User: The target is a cupin type-2 domain-containing protein from Pseudomonadota, and the binder is a nanobody.

Target: MFNIKIETPSLWRGLATAGIVLTAASAASAGDCPADKFKPDVREKVDFKAVGVTDTTLGSIDLEKEPANIKGRELRFRKLVIQPDGIVPWHSHGDRPALIYVAEGEIIEYASNCVVPIVHKAGEIRPEKSGTSHWWKNLGDKTVVLFVGDVRRDPDDHHM

Starting nanobody: QLQLVESGGGLVQAGGSMRLSCAASGTFRILRMGWHRQAPGKQRELVAKIFGESTYYDDSVKGRFTISRDNTKNTVYLQMNSLKVEDTAVYYCAAFTDSGNPDDYWGQGTQVTVSS

A model of the two together, with the target as the first chain:
Amino acid sequence: MFNIKIETPSLWRGLATAGIVLTAASAASAGDCPADKFKPDVREKVDFKAVGVTDTTLGSIDLEKEPANIKGRELRFRKLVIQPDGIVPWHSHGDRPALIYVAEGEIIEYASNCVVPIVHKAGEIRPEKSGTSHWWKNLGDKTVVLFVGDVRRDPDDHHM
Amino acid sequence: QLQLVESGGGLVQAGGSMRLSCAASGTFRILRMGWHRQAPGKQRELVAKIFGESTYYDDSVKGRFTISRDNTKNTVYLQMNSLKVEDTAVYYCAAFTDSGNPDDYWGQGTQVTVSS
């Protein structure tokens, strides 16, 4: 026998809290392209080299040799250190999904599918899936540190 | 396209003050603005920059120079106080934009000469 517990304060407050979470959680994605600024193919590849960037592989797992058994793939974890005015050049995440965690500083992303630059702050994660190409610049006066987890095909491939 | 026009340079006695202005015109959103200077025979060096709420000053000018920005006019200012002879240089305005260009846009420069 459940009466109308609409007035049950804790459950109703919990539901109201869930509503608050919905409004906050959907806005909390790290440096999302604003919905009204999303547009496919608004930026073209610009052929320039890395500036002031070091990219160190910290570890990897051969996924083919694990119970996950994903053929021809490795899970890689990397650290990028980007000096003031440093540039991470144009790259694509066609079949190489990545999660980029901003550990220190702020960095600007110029994404192929966003008409405006996207600011990424320390503590944020930027998921990268197929259809995204971009480049990044450190506009601040402090070093930026990124940690990147990705799943890649060819260990000799020097994609970012 | 973006154009940057510096103004306010000239001759000033040591200990004096001067304010530089840089007006930006164009369709690009400006993310960062700054001032650089190049003394005779030296490399161009960063003097000050402003990015969002954050400011940066070279140690040689900290406490004497103040960078500020009027976003409604797309204008950056450099207030220079307690000027020294070693502040003599061509001062360049720089802007980084949402154009997709990885490099800053540059003004043509304004001469600042500090006489003893």
């Amino acid at each position: 026998m459940f009466n109308i517990k609409i007035e049950t304060p804790s459950l109703w407050r919990g539901l109201a809290t869930a509503g608050i979470v919905l409004t906050a959680a959907s806005a909390a994605s790290a440096g999302d392209c604003p919905a009204d600024k999303f547009k496919p193919d608004v930026r073209e590849k610009v052929d320039f080299k890395a500036v002031g960037v070091t990219d160190t592989t910290l570890g990897s797992i051969d996924l083919e040799k694990e119970p996950a058994n994903i053929k021809g793939r490795e899970l890689r974890f990397r650290k990028l250190v980007i000096q003031p005015d440093g540039i991470v050049p144009w790259h694509s995440h066609g079949d190489r999904p990545a999660l980029i965690y901003v550990a220190e500083g702020e960095i600007i992303e110029y994404a192929s599918n966003c008409v405006v630059p996207i600011v990424h702050k320390a503590g944020e994660i930027r998921p990268e899936k197929s259809g995204t190409s971009h480049w990044w610049k450190n506009l601040g006066d402090k070093t930026v540190v990124l940690f990147v987890g990705d799943v890649r095909r060819d260990p000799d491939d020097h994609h970012m | 396209q973006l154009q940057l026009v510096e103004s306010g340079g000239g001759l000033v006695q040591a200990g004096g003050s001067m304010r530089l202005s840089c007006a930006a015109s164009g369709t690009f959103r400006i993310l960062r603005m700054g001032w650089h200077r190049q003394a005779p025979g030296k490399q161009r060096e960063l003097v000050a920059k402003i990015f969002g709420e954050s400011t940066y000053y070279d140690d040689s000018v900290k406490g004497r120079f103040t960078i500020s920005r009027d976003n409604t006019k797309n204008t950056v200012y450099l207030q220079m106080n307690s000027l020294k002879v070693e502040d003599t240089a061509v001062y360049y305005c720089a802007a980084f934009t949402d154009s997709g260009n990885p490099d800053d846009y540059w003004g043509q420069g304004t001469q600042v000469t500090v006489s003893s």

How does this design sit?

Expert: Every structure and outcome here is computed, and none is measured. Numbering is sequential along each chain, with no antibody scheme.

In CDR1, Leu31 rests on the target's Pro117 and Leu139. Binder Arg32 forms a salt bridge with target Asp85, touches Leu139 and hydrogen-bonds to its backbone, close to the like-charged Lys137.

In CDR2, Lys49 hydrogen-bonds to the backbone of target Gly140. Binder Lys49 and Tyr56 lean on target Asp141, while binder Phe51 covers the target's Ile108, Leu139 and Gly140.

CDR3 sets Phe96 against target Tyr110, Lys137 and Leu139, and Pro102 against target Phe48 and Trp135.

User: What do the binder edits Lys49→Arg and Thr55→Pro do together?

Expert: The variant ranks higher and becomes the incumbent. Arg49 keeps the bond to target Gly140 and trades packing on Asp141 for a salt bridge with Asp85. Pro55, also in CDR2, grazes target Asp141, where threonine has no stable contact. The bridge is a plausible cause, but neither edit is isolated.

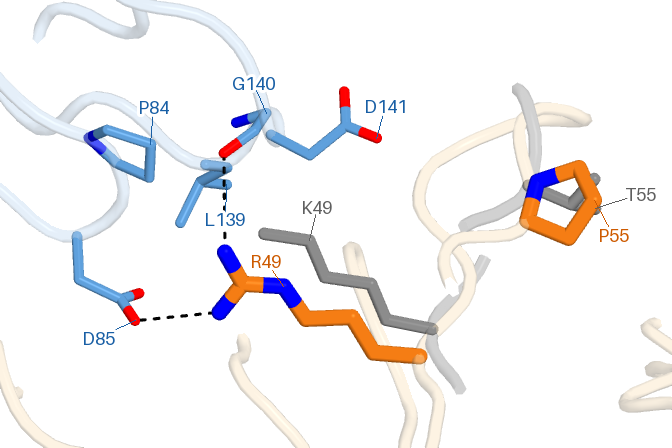
Lys49→Arg and Thr55→Pro, with old side chains gray, new ones orange, and target residues including Asp85, Gly140 and Asp141 blue. Throughout, dashed lines are the polar contacts of just the one model drawn; only those that persist from model to model count as bonds in the text.

User: And Phe96→Leu in CDR3?

Expert: It ranks far lower than the incumbent. Leucine still reaches target Leu139 but loses Tyr110 and Lys137, suggesting that it cannot span the surface the broad aromatic ring covers.

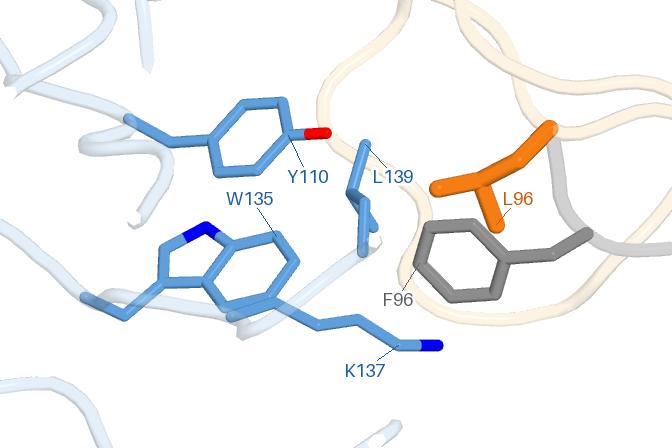
Phe96→Leu beside target Tyr110, Trp135, Lys137 and Leu139.

User: What about Arg49→Tyr with Asn101→Thr?

Expert: That pair ranks much lower. Tyrosine lacks the charge that pairs with target Asp85, while the original Asn101 in CDR3 only brushes target Trp135. The variant cannot be placed reliably, so its contacts are unknown, as is each edit's share of the drop.

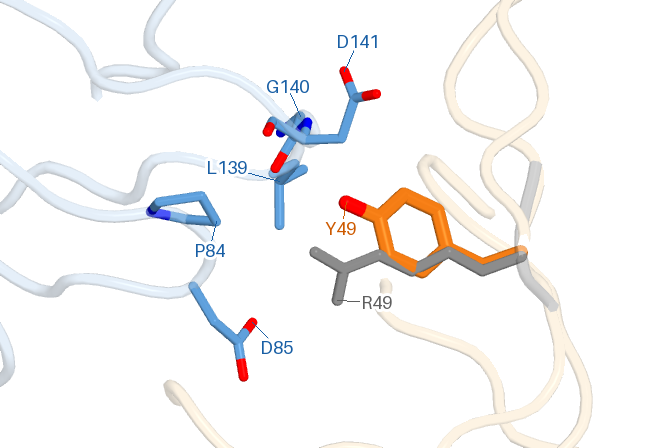
Arg49→Tyr near target Pro84, Asp85 and Gly140.

User: How does Arg49→Trp fare?

Expert: It ranks about level, so Arg49 stays. Tryptophan gives up the salt bridge and the bond to target Gly140, lying against Pro84 and Asp85 instead. Binder Arg32 also loses its hydrogen bond to target Leu139. Packing by the large ring may offset those polar losses.

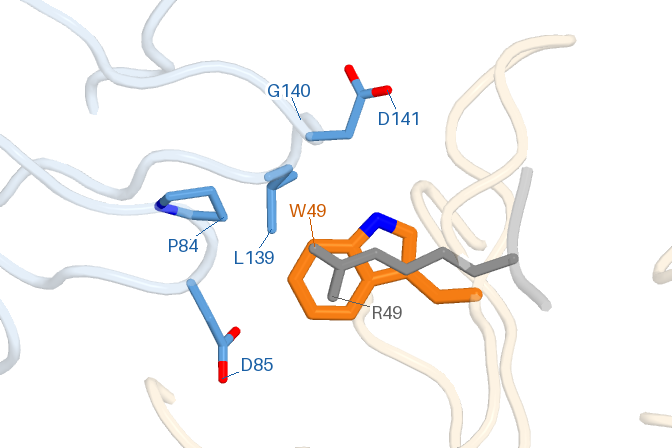
Arg49→Trp with target Pro84, Asp85, Leu139 and Gly140.

User: What happens with Phe51→Thr in CDR2?

Expert: The variant ranks lower. Where the ring covers target Ile108, Leu139 and Gly140, threonine hardly reaches Leu139, and binder Arg32 stops packing there too. A small polar side chain probably leaves this hydrophobic patch poorly covered.

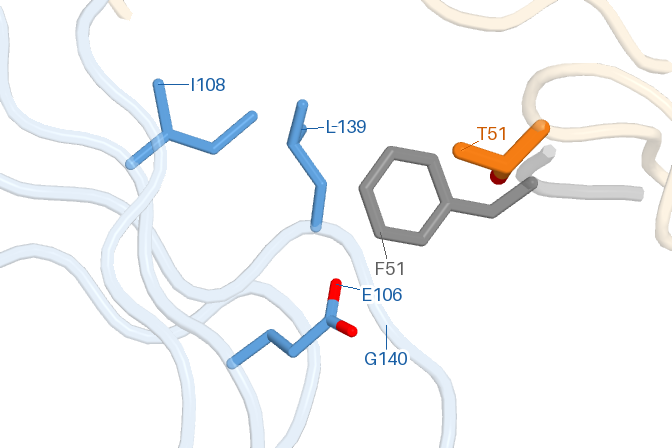
Phe51→Thr facing target Ile108, Leu139 and Gly140.

User: And Arg29→Ser in CDR1?

Expert: This one ranks higher, and Ser29 joins the incumbent. Arginine only skims target Pro117 and serine makes no lasting contact, so the contacts do not explain the gain.

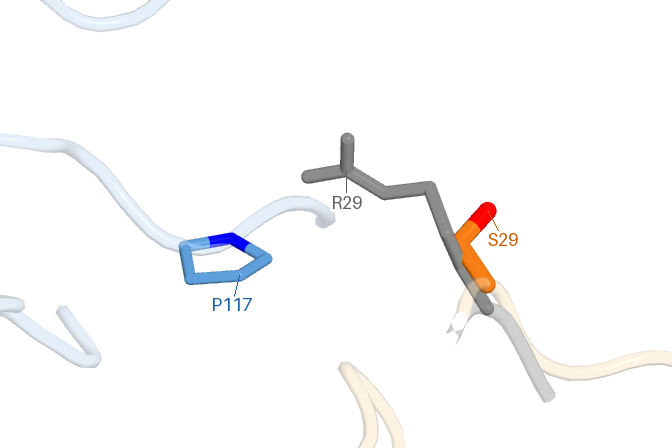
Arg29→Ser with target Pro117.

User: What does Arg49→Pro do?

Expert: It ranks far lower. The side chain that bridges to target Asp85 is gone, and no dependable pose emerges. Proline also restricts the backbone and lacks an amide hydrogen, so it may distort CDR2.

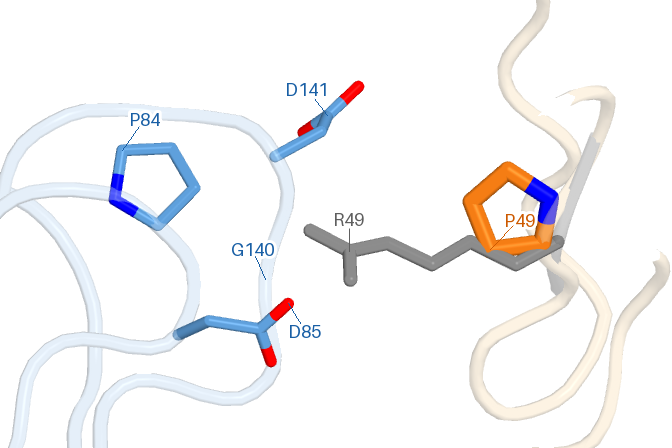
Arg49→Pro, laid onto the earlier design's pose, near target Pro84, Asp85 and Asp141.

User: How about Phe51→Asn?

Expert: Asparagine ranks lower. It touches target Leu139 and hydrogen-bonds to its backbone, and binder Arg49 gains a salt bridge with target Asp141. However, the ring's contacts with target Ile108 and Gly140 disappear, and the new polar links apparently do not make up for them.

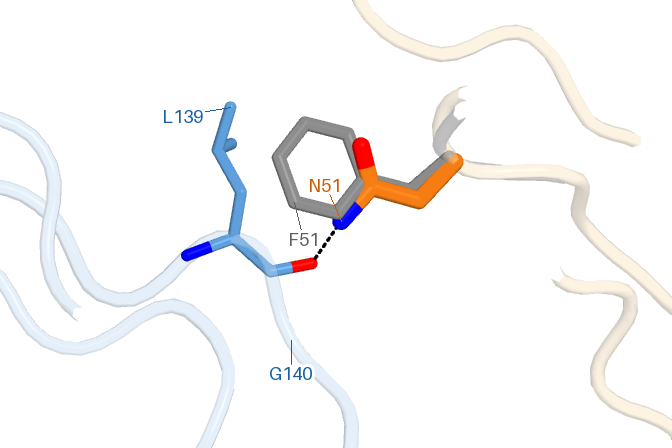
Phe51→Asn by target Leu139 and Gly140, with the old binder laid onto the new pose.

User: Suppose Arg49→Thr comes with Phe96→Met?

Expert: Together they rank lower. Thr49 loses the bridge to target Asp85 and finds no steady partner, whereas Met96 keeps the ring's contacts and adds target Trp135. Elsewhere, binder Ser29 and Leu31 meet target Ala27, binder Phe51 leaves target Gly140, and binder Asp104 approaches the like-charged target Asp85. Poorer charge pairing may be responsible, though the edits cannot be separated.

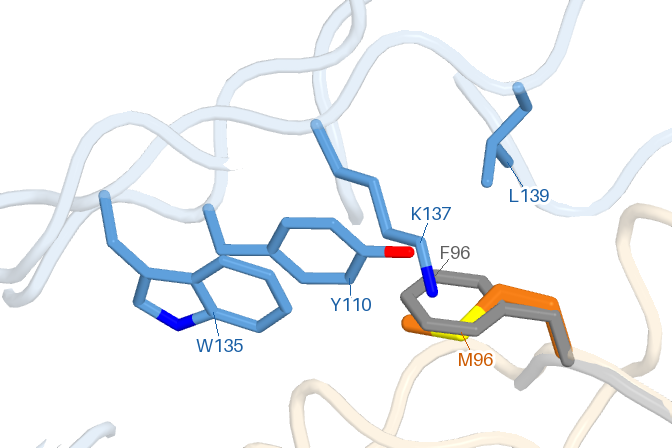
Phe96→Met among target Tyr110, Trp135, Lys137 and Leu139, with the old binder laid onto the new pose.

User: And Tyr56→Arg with Gly100→Leu?

Expert: The combination ranks far lower. In the incumbent, Tyr56 rests on target Asp141, and Gly100 in CDR3 lightly touches target Arg43 and Trp135. Losing the ring or adding a branched hydrophobic group could each hurt, but without a trustworthy pose the cause stays open.

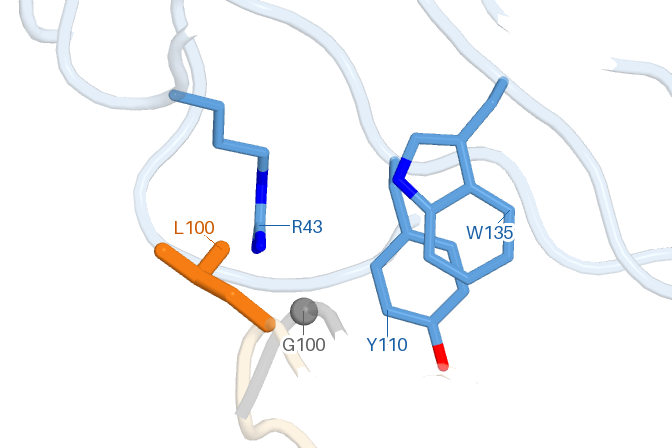
Gly100→Leu near target Arg43, Tyr110 and Trp135.

User: What about Arg32→Phe in CDR1?

Expert: It ranks much lower, with no convincing placement on the target. Phenylalanine can supply neither the salt bridge to target Asp85 nor the side-chain hydrogen bond to Leu139. Those links seem to outweigh any repulsion between arginine and target Lys137.

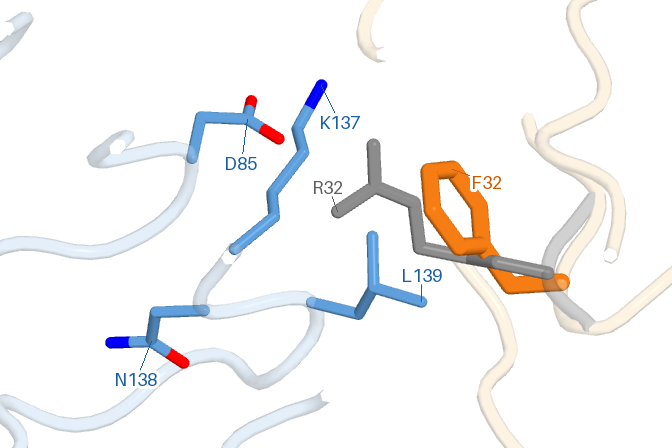
Arg32→Phe, laid onto the earlier design's pose, beside target Asp85, Lys137 and Leu139.

User: How does Gly100→Asn compare?

Expert: It ranks far higher and becomes the incumbent. Where glycine makes only glancing contact, asparagine lies against target Arg43 and hydrogen-bonds to Trp135 and the backbone of Glu44. Its compact amide can both donate and accept hydrogen bonds, which likely suits this meeting of a target loop and strand.

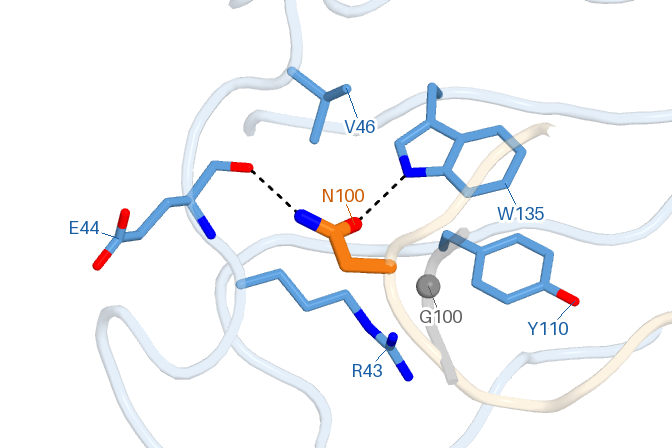
Gly100→Asn with target Arg43, Glu44 and Trp135.

User: And Phe51→Tyr?

Expert: The ranking is essentially unchanged, so Phe51 stays. In this incumbent the ring covers target Glu106 as well as Ile108, Leu139 and Gly140. Tyrosine keeps all that and hydrogen-bonds to Glu106, while binder Leu31 picks up target Ala27. The new bond may only repay the cost of taking the hydroxyl out of water.

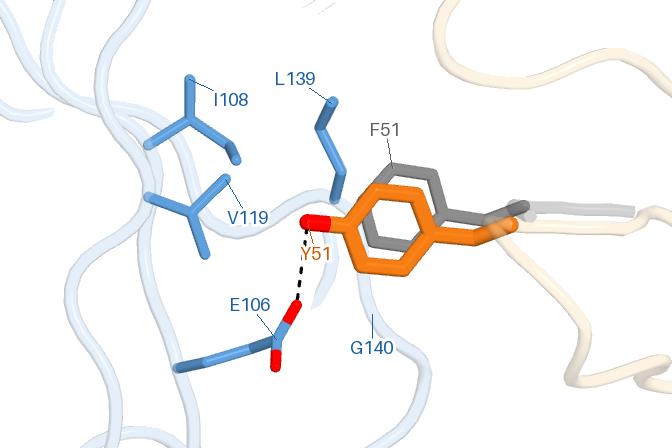
Phe51→Tyr against target Glu106, Ile108, Leu139 and Gly140.

User: What of Arg32→Phe plus Phe51→Ser?

Expert: This variant ranks far lower, and its pose is uncertain. It removes both the arginine that links target Asp85 and Leu139 and the ring over Ile108. Arg32→Phe alone already causes a large drop, so serine's contribution is unclear.

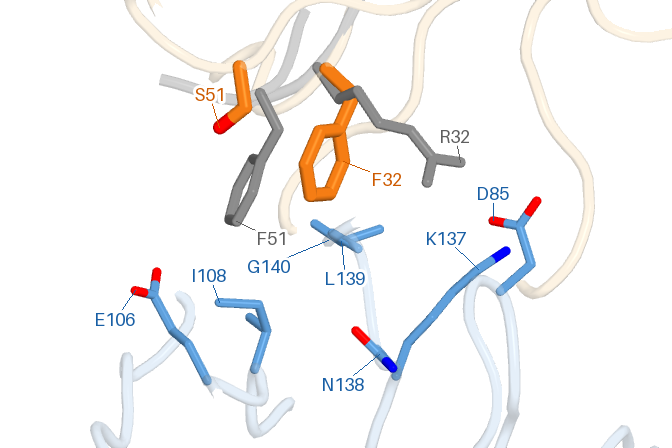
Arg32→Phe and Phe51→Ser, laid onto the earlier design's pose, near target Asp85, Ile108 and Leu139.

User: How does Arg49→Asp do?

Expert: It ranks lower. The incumbent's Arg49 bridges to target Asp85 and Asp141, whereas aspartate holds no stable contact. Binder Leu31 gains target Ala27, but binder Asp104 comes close to target Asp85. A short, negative side chain is probably a poor match for this acidic patch.

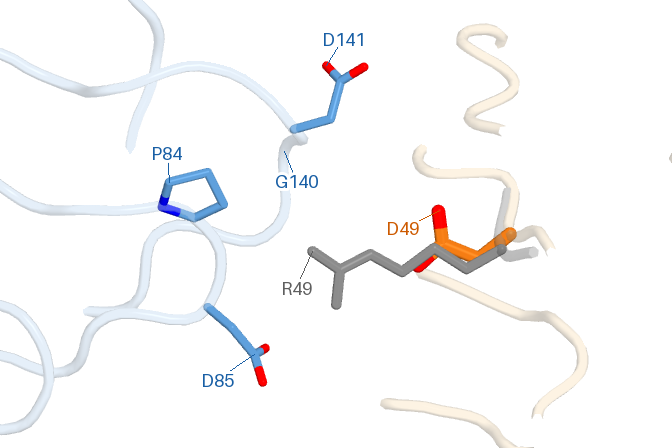
Arg49→Asp near target Asp85, Gly140 and Asp141.

User: Which design comes out on top?

Expert: The incumbent carrying Arg29→Ser, Lys49→Arg, Thr55→Pro and Gly100→Asn. It ranks far higher than the start, and its interface is predicted with confidence.

Final nanobody: QLQLVESGGGLVQAGGSMRLSCAASGTFSILRMGWHRQAPGKQRELVARIFGESPYYDDSVKGRFTISRDNTKNTVYLQMNSLKVEDTAVYYCAAFTDSNNPDDYWGQGTQVTVSS

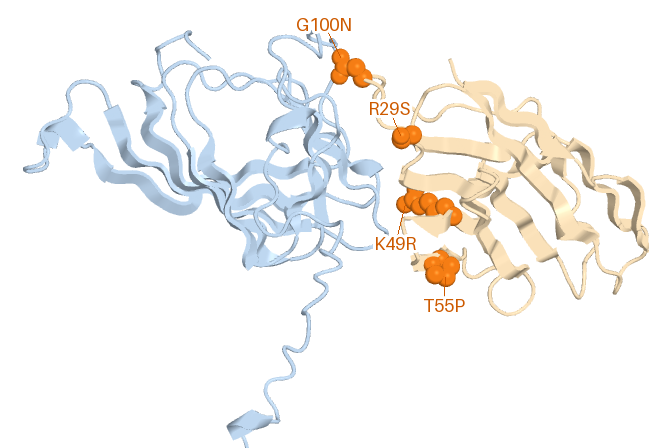
The whole final complex, with the target pale blue, the binder pale orange, and side chains that differ from the start as orange spheres.

User: So what does this target want from a binder?

Expert: The predictions favor positive charge facing target Asp85, supplied by binder Arg32 and Arg49, although tryptophan does about as well at 49. They favor aromatic cover around target Leu139, from phenylalanine or tyrosine at binder position 51 and phenylalanine at 96. At binder position 100, they prefer asparagine's small amide, which bonds to target Glu44 and Trp135. Serine also outranks arginine at binder position 29, for no evident structural reason.

Binder Leu31, Tyr56, Thr97, Asp98 and Pro102 complete the modelled interface, but no variant isolates their roles. On the binder, the predictions argue against phenylalanine at 32, proline or aspartate at 49, small polar side chains at 51, and leucine at 96.